Scientist: The target is orotate phosphoribosyltransferase from Chloroflexota: MPVDPEVIEALRASGAYLEGHFQLTSGRHSGQYLEKFNLLQWPQYTELVCKKMAEHGRSFAPATIAGPTTGGVLLAYEVARQLGVRGIFCESDDAGGRSFQRGFKLQPGERVMIVDDIVTTGGSLVDTIEAVRKAGGEPVCVSAIADRTGGKVQFGDVPFIPATEVVMESYPGDDCPLCKQGVPLKVT

Its site combines a helix with nearby strands and loops. Our starting minibinder has 67 residues: QEKFDLYLAFRAKAKALFAQIKDPEIRRRAMKEVKAFKGLNPDLSNEDRSARIVEIMEEYVAEDAAQ

Computed backbone of the complex, before any changes:
Amino acid sequence: MPVDPEVIEALRASGAYLEGHFQLTSGRHSGQYLEKFNLLQWPQYTELVCKKMAEHGRSFAPATIAGPTTGGVLLAYEVARQLGVRGIFCESDDAGGRSFQRGFKLQPGERVMIVDDIVTTGGSLVDTIEAVRKAGGEPVCVSAIADRTGGKVQFGDVPFIPATEVVMESYPGDDCPLCKQGVPLKVT
Amino acid sequence: QEKFDLYLAFRAKAKALFAQIKDPEIRRRAMKEVKAFKGLNPDLSNEDRSARIVEIMEEYVAEDAAQ
């Protein structure tokens, strides 16, 4: 899936996608920074990006939308609202994975679309796929607001269709071309 | 696809190894080392990173077993 200009513009307009010179928590430097809750606090922007995810998921006929805490809660709700189905969420468990708590149940074979905000490693989405299967459901597709991996993260036989790709480069803090150019650094 | 399958296998193995560690102090040190490793090695692929985490967990399992 290529870059979606509407999603990118929503990320920029909300302040969720910034360009400049940033020190990330890893100590690496980047010319871009993603702050997802700058977008997710605004229902109009959340609705817009979820429309893209709902469009991608509609043909899979999900009966339930599921997402991992925390951004996935908001996204599962809004995608479910747009598709006219229910939204649920999974939380960390004591075994290093995720489970559906709060009394959420799935029927055997229930078709579940999985959603999240930003895909970096895909670990929380792997945990969510596993949680759906353990609860007896069938994960039919995965979506997210942004894939920042360049398509390197996939989920086997479960299709992954993000709302947009996001190009992000990072540099070692001691070998950063933005430092060499003198661009002022913002610590995040 | 085969790289993602390796990632899943290593991830599952690391979780299983961590579950074997009984001593709460050893569990805490294992998690601290994994966190430090991730911070120092942000450029590793998912499969390479998870393989290295398995190796870390094997050392702590061995330490726990020696208690």
């Amino acid at each position: 899936m290529p870059v979606d200009p509407e999603v990118i513009e929503a990320l920029r307009a909300s302040g969720a996608y910034l360009e400049g010179h940033f020190q990330l928590t890893s100590g690496r430097h980047s010319g871009q920074y993603l702050e997802k809750f700058n977008l997710l606090q605004w229902p109009q922007y959340t609705e817009l990006v979820c429309k893209k995810m709902a469009e991608h998921g509609r043909s899979f006929a999900p009966a339930t939308i599921a997402g991992p805490t925390t951004g996935g809660v908001l996204l599962a709700y809004e995608v479910a609202r747009q598709l006219g189905v229910r939204g649920i969420f999974c939380e960390s468990d004591d075994a290093g994975g995720r489970s559906f708590q709060r009394g959420f149940k799935l029927q055997p074979g229930e078709r579940v679309m999985i959603v999240d905000d930003i895909v970096t490693t895909g670990g929380s989405l792997v945990d969510t796929i596993e949680a759906v299967r353990k609860a007896g459901g069938e994960p039919v597709c995965v979506s997210a607001i942004a894939d920042r991996t360049g398509g390197k993260v996939q989920f086997g036989d479960v299709p992954f269709i993000p709302a947009t790709e996001v190009v992000m480069e990072s540099y070692p803090g001691d070998d950063c071309p933005l430092c060499k150019q003198g661009v002022p650094l913002k610590v995040t | 696809q085969e790289k993602f399958d390796l990632y899943l296998a290593f991830r599952a193995k690391a979780k299983a190894l961590f579950a074997q560690i009984k001593d709460p102090e050893i569990r805490r040190r294992a998690m601290k080392e994994v966190k430090a490793f991730k911070g120092l090695n942000p450029d590793l692929s998912n499969e390479d990173r998870s393989a290295r985490i398995v190796e870390i967990m094997e050392e702590y399992v061995a330490e726990d077993a020696a208690q």

Colleague: Every structure and binding effect we discuss is a model prediction, not an experimental finding.

Scientist: The first trial is Q1N/R11V/N46Q. Binder Arg11 forms a salt bridge with target Asp127 and hydrogen-bonds to the Gly123 backbone. Binder Asn46 bonds to the backbone of target Thr121, while Gln1 has no steady partner. Keep or drop?

Colleague: Drop it; predicted binding suffers. No reliable pose emerges, perhaps because valine cannot replace arginine's charge and reach.

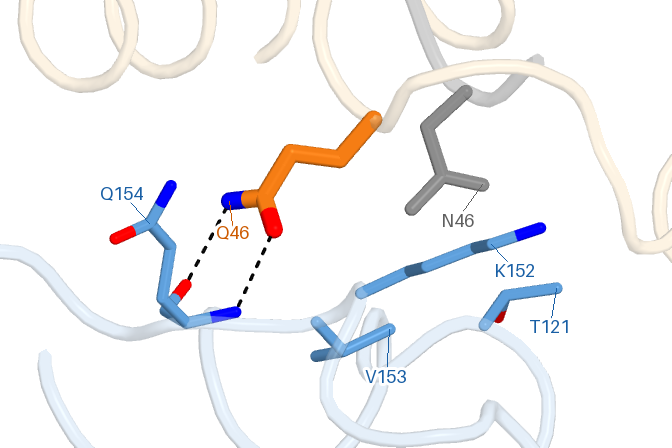
N46Q near target Thr121 and Val153, with the old side chain gray, the new one orange and target residues blue. Only one of the repeated predictions is pictured each time, with dashes for its possible hydrogen bonds; only those that persist from model to model count as bonds in the text.

Scientist: In F4Y/F18L/L40Q, only binder Phe4 starts with a contact, against target Val153. Should this bind worse than the start?

Colleague: No, it is predicted to bind better, and becomes the current lead. Tyr4 lies against target Gln154, Phe155 and Gly156, while Gln40 and Gly39 hydrogen-bond to target Ser26. Binder Arg49 replaces Asn46 in packing against target Thr121, and Lys15 loses target Glu130. Either new polar side chain may suit these loops.

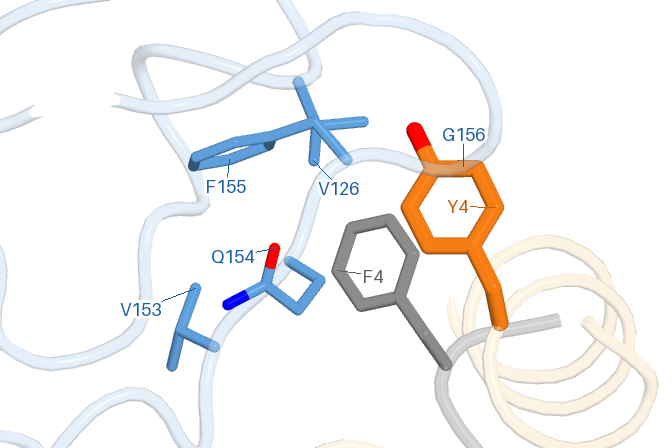
F4Y beside target Val153, Gln154, Phe155 and Gly156.

Scientist: Should I prioritize L8A/R11K/K15R/G39E? Binder Leu8 grazes target Val126, Arg11 and Lys15 pair with target Asp127, and Gly39 bonds to target Ser26.

Colleague: No, predicted binding falls sharply, with no dependable pose. Both positive charges survive, so charge alone seems insufficient, though any of these swaps could be responsible.

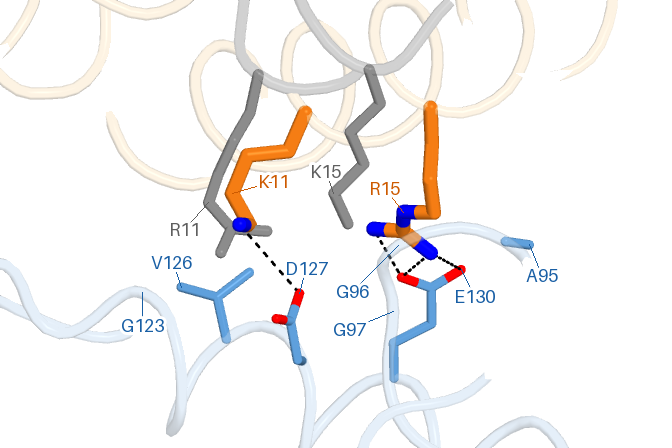
K15R and R11K near target Gly96, Gly123 and Asp127.

Scientist: R27H/K38V/E58Q changes residues in the binder's second and third helices that lack lasting target contacts. Would it compromise the hold?

Colleague: Unlikely; the modelled hold tightens, making this the current lead. The new residues also lack steady contacts, so the interface doesn't explain the gain.

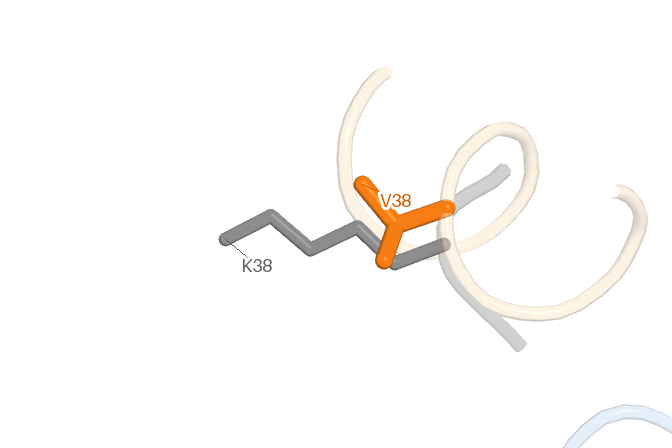
K38V, with no target residue close enough to draw.

Scientist: Does Y4F/L6T/A36K/G39P push affinity up or down? Binder Tyr4 covers target Gln154 through Gly156, Gly39 bonds to target Ser26, and Leu6 and Ala36 are unengaged.

Colleague: Down, by prediction. Phe4 loses target Gln154, and Pro39 rests against target Ser26 without the hydrogen bond. Proline restricts the backbone and lacks an amide hydrogen, which may matter, as may the missing tyrosine hydroxyl.

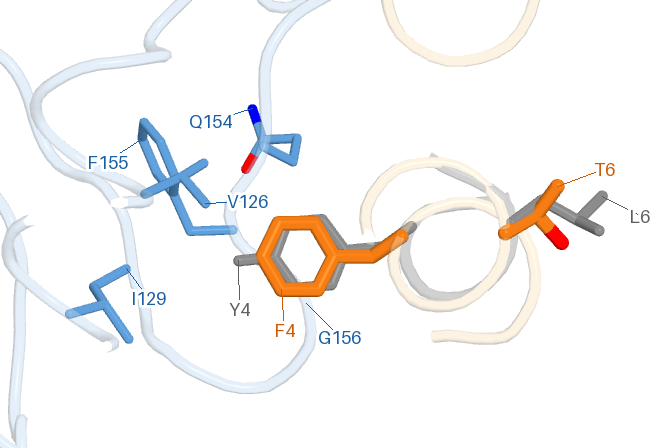
Y4F and L6T, with target Gln154, Phe155 and Gly156.

Scientist: In F10H/A19L/D23N/R49L, only binder Arg49 has a partner beforehand, target Thr121. Would you keep this variant?

Colleague: Keep it as the current lead; computed binding improves. Leu19, on the first helix, reaches target Ala95, although Leu49 loses target Thr121 and Tyr4 loses target Gln154. Leucine's longer nonpolar reach at 19 may help, but that swap isn't isolated.

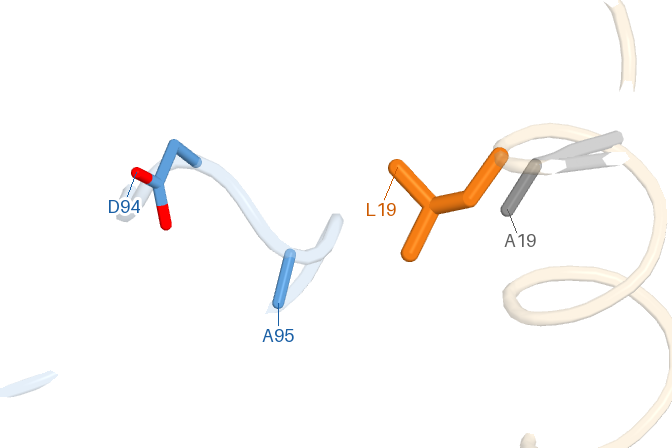
A19L beside target Asp94 and Ala95.

Scientist: Should Y4F/A9E/R11G bind worse than the current lead? Binder Tyr4 meets target Phe155 and Gly156, Ala9 has no partner, and Arg11 engages target Gly123, Val126 and Asp127.

Colleague: Yes, far worse in the prediction, with no trustworthy placement. Glycine removes the salt-bridging side chain and may also loosen the first helix.

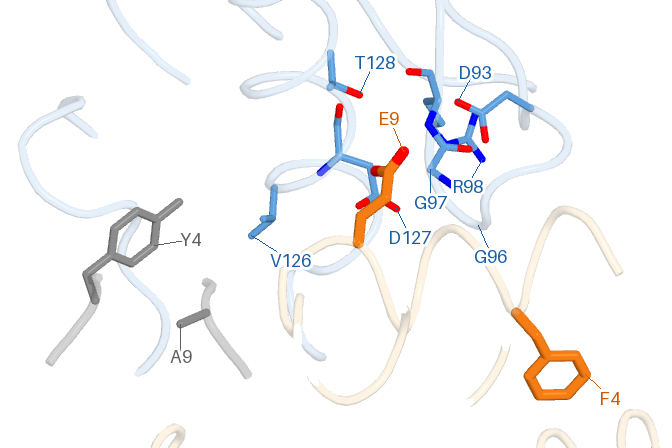
Y4F and A9E overlaid on the earlier pose, with target Arg98, Val126 and Asp127.

Scientist: Should I prioritize Q1N alone? Binder Gln1 now touches target Gly156 and hydrogen-bonds to the Asp157 backbone.

Colleague: Yes, predicted binding rises, and this becomes the current lead. The shorter Asn1 keeps neither contact, so the gain is unexplained. It does suggest that the other swaps caused the first trial's loss.

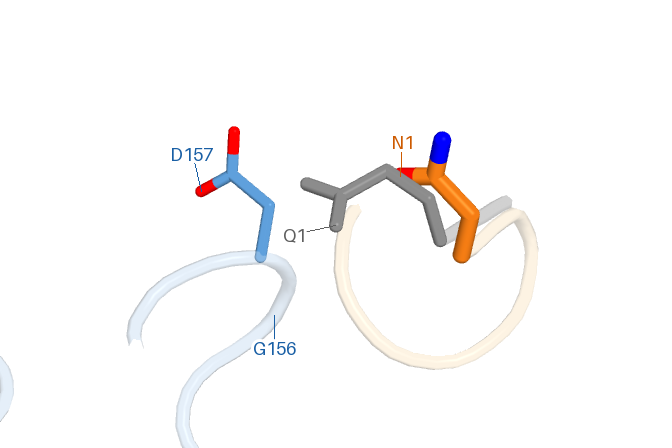
Q1N near target Gly156 and Asp157.

Scientist: Would R11L/K15P/L19V compromise the hold? Binder Arg11 and Lys15 share target Asp127, and Leu19 touches target Ala95.

Colleague: Yes, severely, according to the model, which finds no convincing pose. Neither salt bridge can form, and proline probably disrupts the helix.

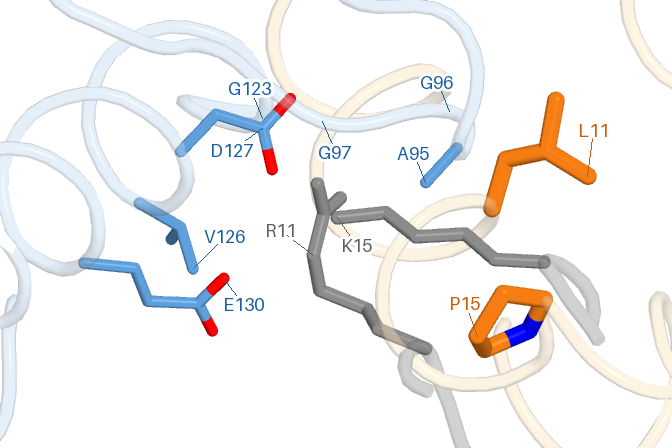
K15P and R11L overlaid on the earlier pose, near target Gly96, Gly123 and Asp127.

Scientist: Which way does Y7F/L8M/L19K move affinity? Binder Tyr7 rests on target Val126, Leu8 brushes target Val126 and Glu130, and Leu19 meets target Ala95.

Colleague: Far down, as computed. Phe7 keeps its contact and Met8 packs more fully, but Lys19 only skims target Asp94 and Ala95, and Arg11 loses target Val126. Losing leucine's nonpolar fit may hurt, or methionine may crowd the arginine.

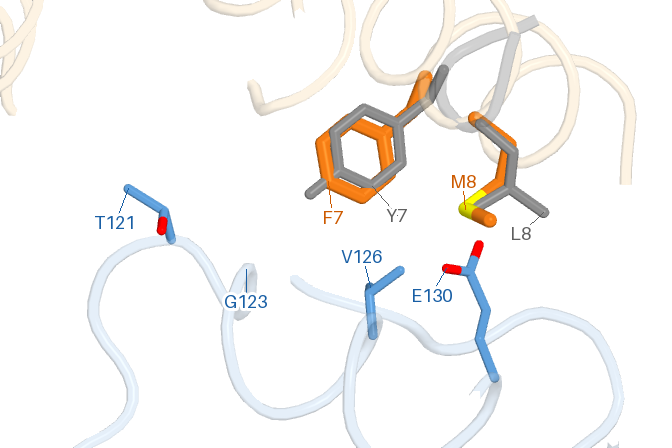
Y7F and L8M near target Val126 and Glu130.

Scientist: Keep or drop K3R/Y4F/K32Q/Q40A? Neither binder lysine has a steady contact, Tyr4 meets target Phe155 and Gly156, and Gln40 now grazes target Ser26 and Arg28.

Colleague: Drop it; predicted binding suffers badly. Phe4 keeps those contacts and adds target Val126, while Ala40 loses touch. The missing hydroxyl or amide may matter, but the contacts hardly explain so large a fall.

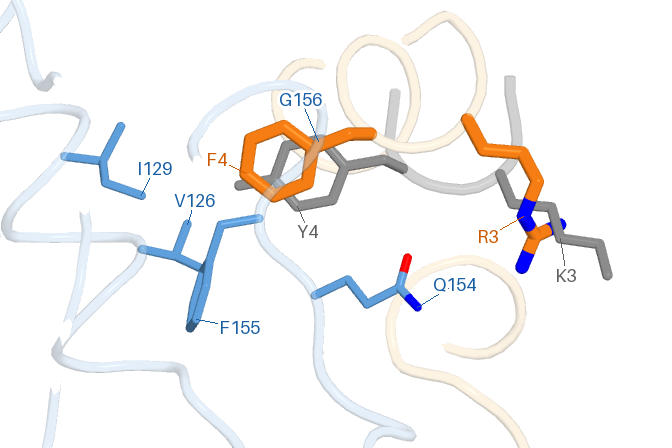
Y4F and K3R, with target Val126, Phe155 and Gly156.

Scientist: Y7L/R11K/K15E replaces the binder's ring on target Val126 and both partners of target Asp127. Should it bind worse?

Colleague: Yes, it is expected to be far worse, and its placement is uncertain. Glu15 would plausibly be repelled by target Asp127 and Glu130.

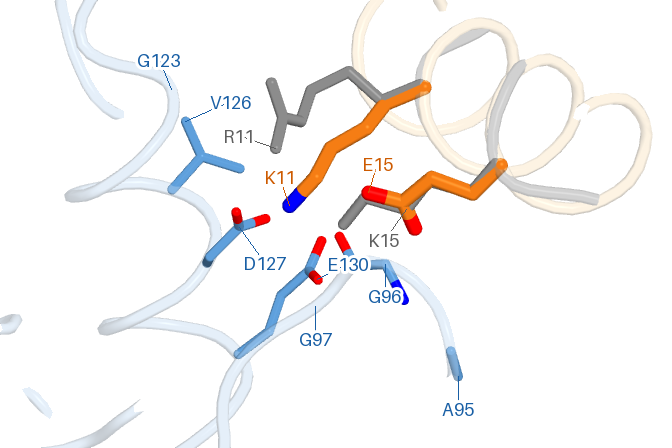
R11K and K15E overlaid on the earlier pose, near target Asp127 and Glu130.

Scientist: Y7D/R11N/K15M/G39T changes those same binder residues, plus the glycine bonded to target Ser26. Is it a priority?

Colleague: No, modelled binding falls steeply, without a credible pose. Removing two positive charges and adding a negative one probably suits this acidic helix poorly.

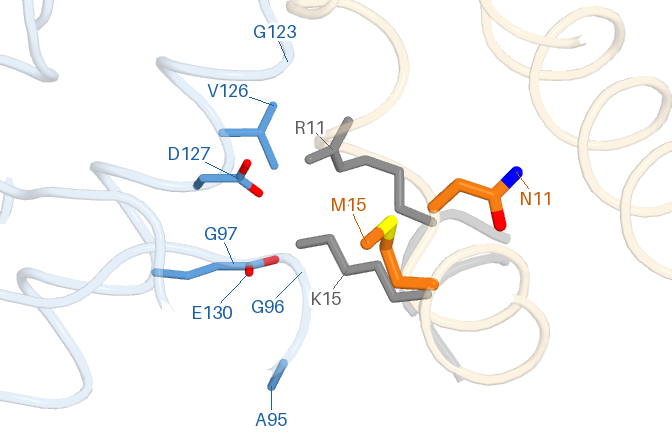
K15M and R11N overlaid on the earlier pose, near target Gly123 and Asp127.

Scientist: Would H10F/R11Y/L19A/H27R weaken the hold? The binder's histidines lack steady partners, Arg11 grips target Gly123, Val126 and Asp127, and Leu19 touches target Ala95.

Colleague: Yes, greatly, by prediction, leaving no assured pose. Three swaps restore residues found in earlier designs that do dock, so suspicion falls on Tyr11, which cannot supply the salt bridge.

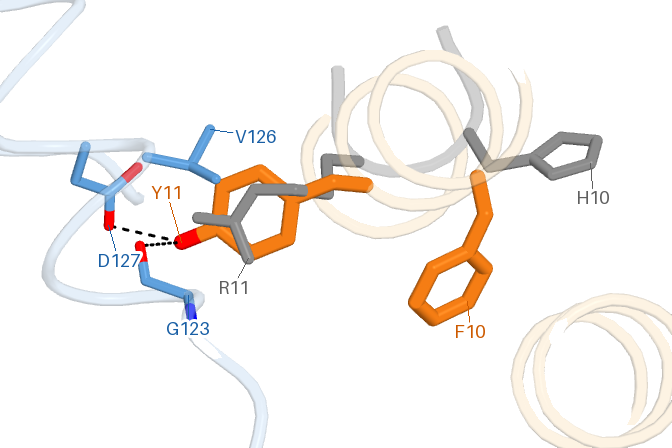
R11Y and H10F near target Gly123, Val126 and Asp127.

Scientist: Does Y4I alone push affinity up or down? Binder Tyr4 lies against target Phe155 and Gly156.

Colleague: Far down in the model, with no reliable pose. Branched, shorter isoleucine probably cannot cover that loop as a flat ring does.

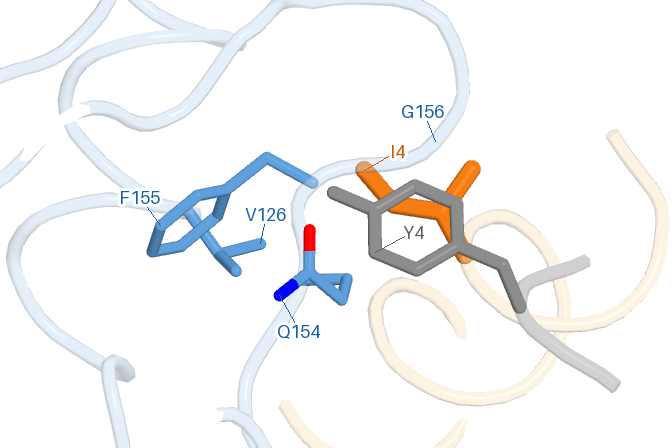
Y4I near target Val126, Phe155 and Gly156.

Scientist: Which design is best overall?

Colleague: The one carrying F4Y/F18L/L40Q, R27H/K38V/E58Q, F10H/A19L/D23N/R49L and Q1N. It has a confidently modelled interface and is predicted to bind far better than the start: NEKYDLYLAHRAKAKALLLQIKNPEIHRRAMKEVKAFVGQNPDLSNEDLSARIVEIMQEYVAEDAAQ

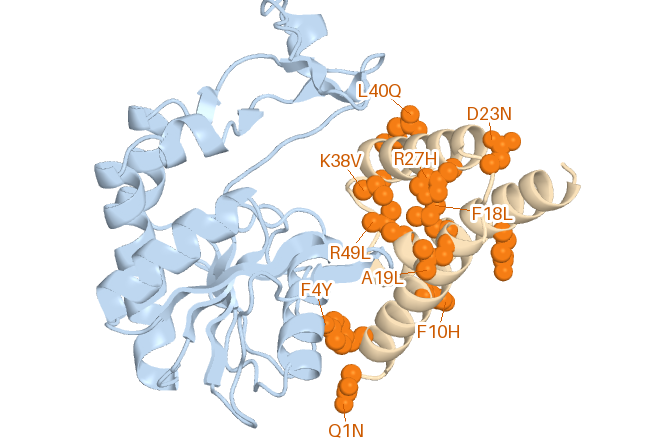
The final complex, with the target pale blue, the binder pale orange and side chains that differ from the start as orange spheres.

Scientist: What does this target want from a binder?

Colleague: The predictions favor a first helix presenting Arg11 and Lys15 to target Asp127, an aromatic residue at 4, preferably tyrosine, against target Phe155 and Gly156, Tyr7 on target Val126, and nonpolar Leu19 on target Ala95. Binder Gly39, Pro42 and Asn46 add contacts with target Ser26, Arg28 and Thr121, respectively.

Every variant replacing Arg11 fares worse, even with lysine, although none changes it alone. The predictions also discourage acidic residues facing the target's helix and proline at binder positions 15 or 39, again on evidence from combined swaps. The most direct warning is against trading the ring at position 4 for isoleucine.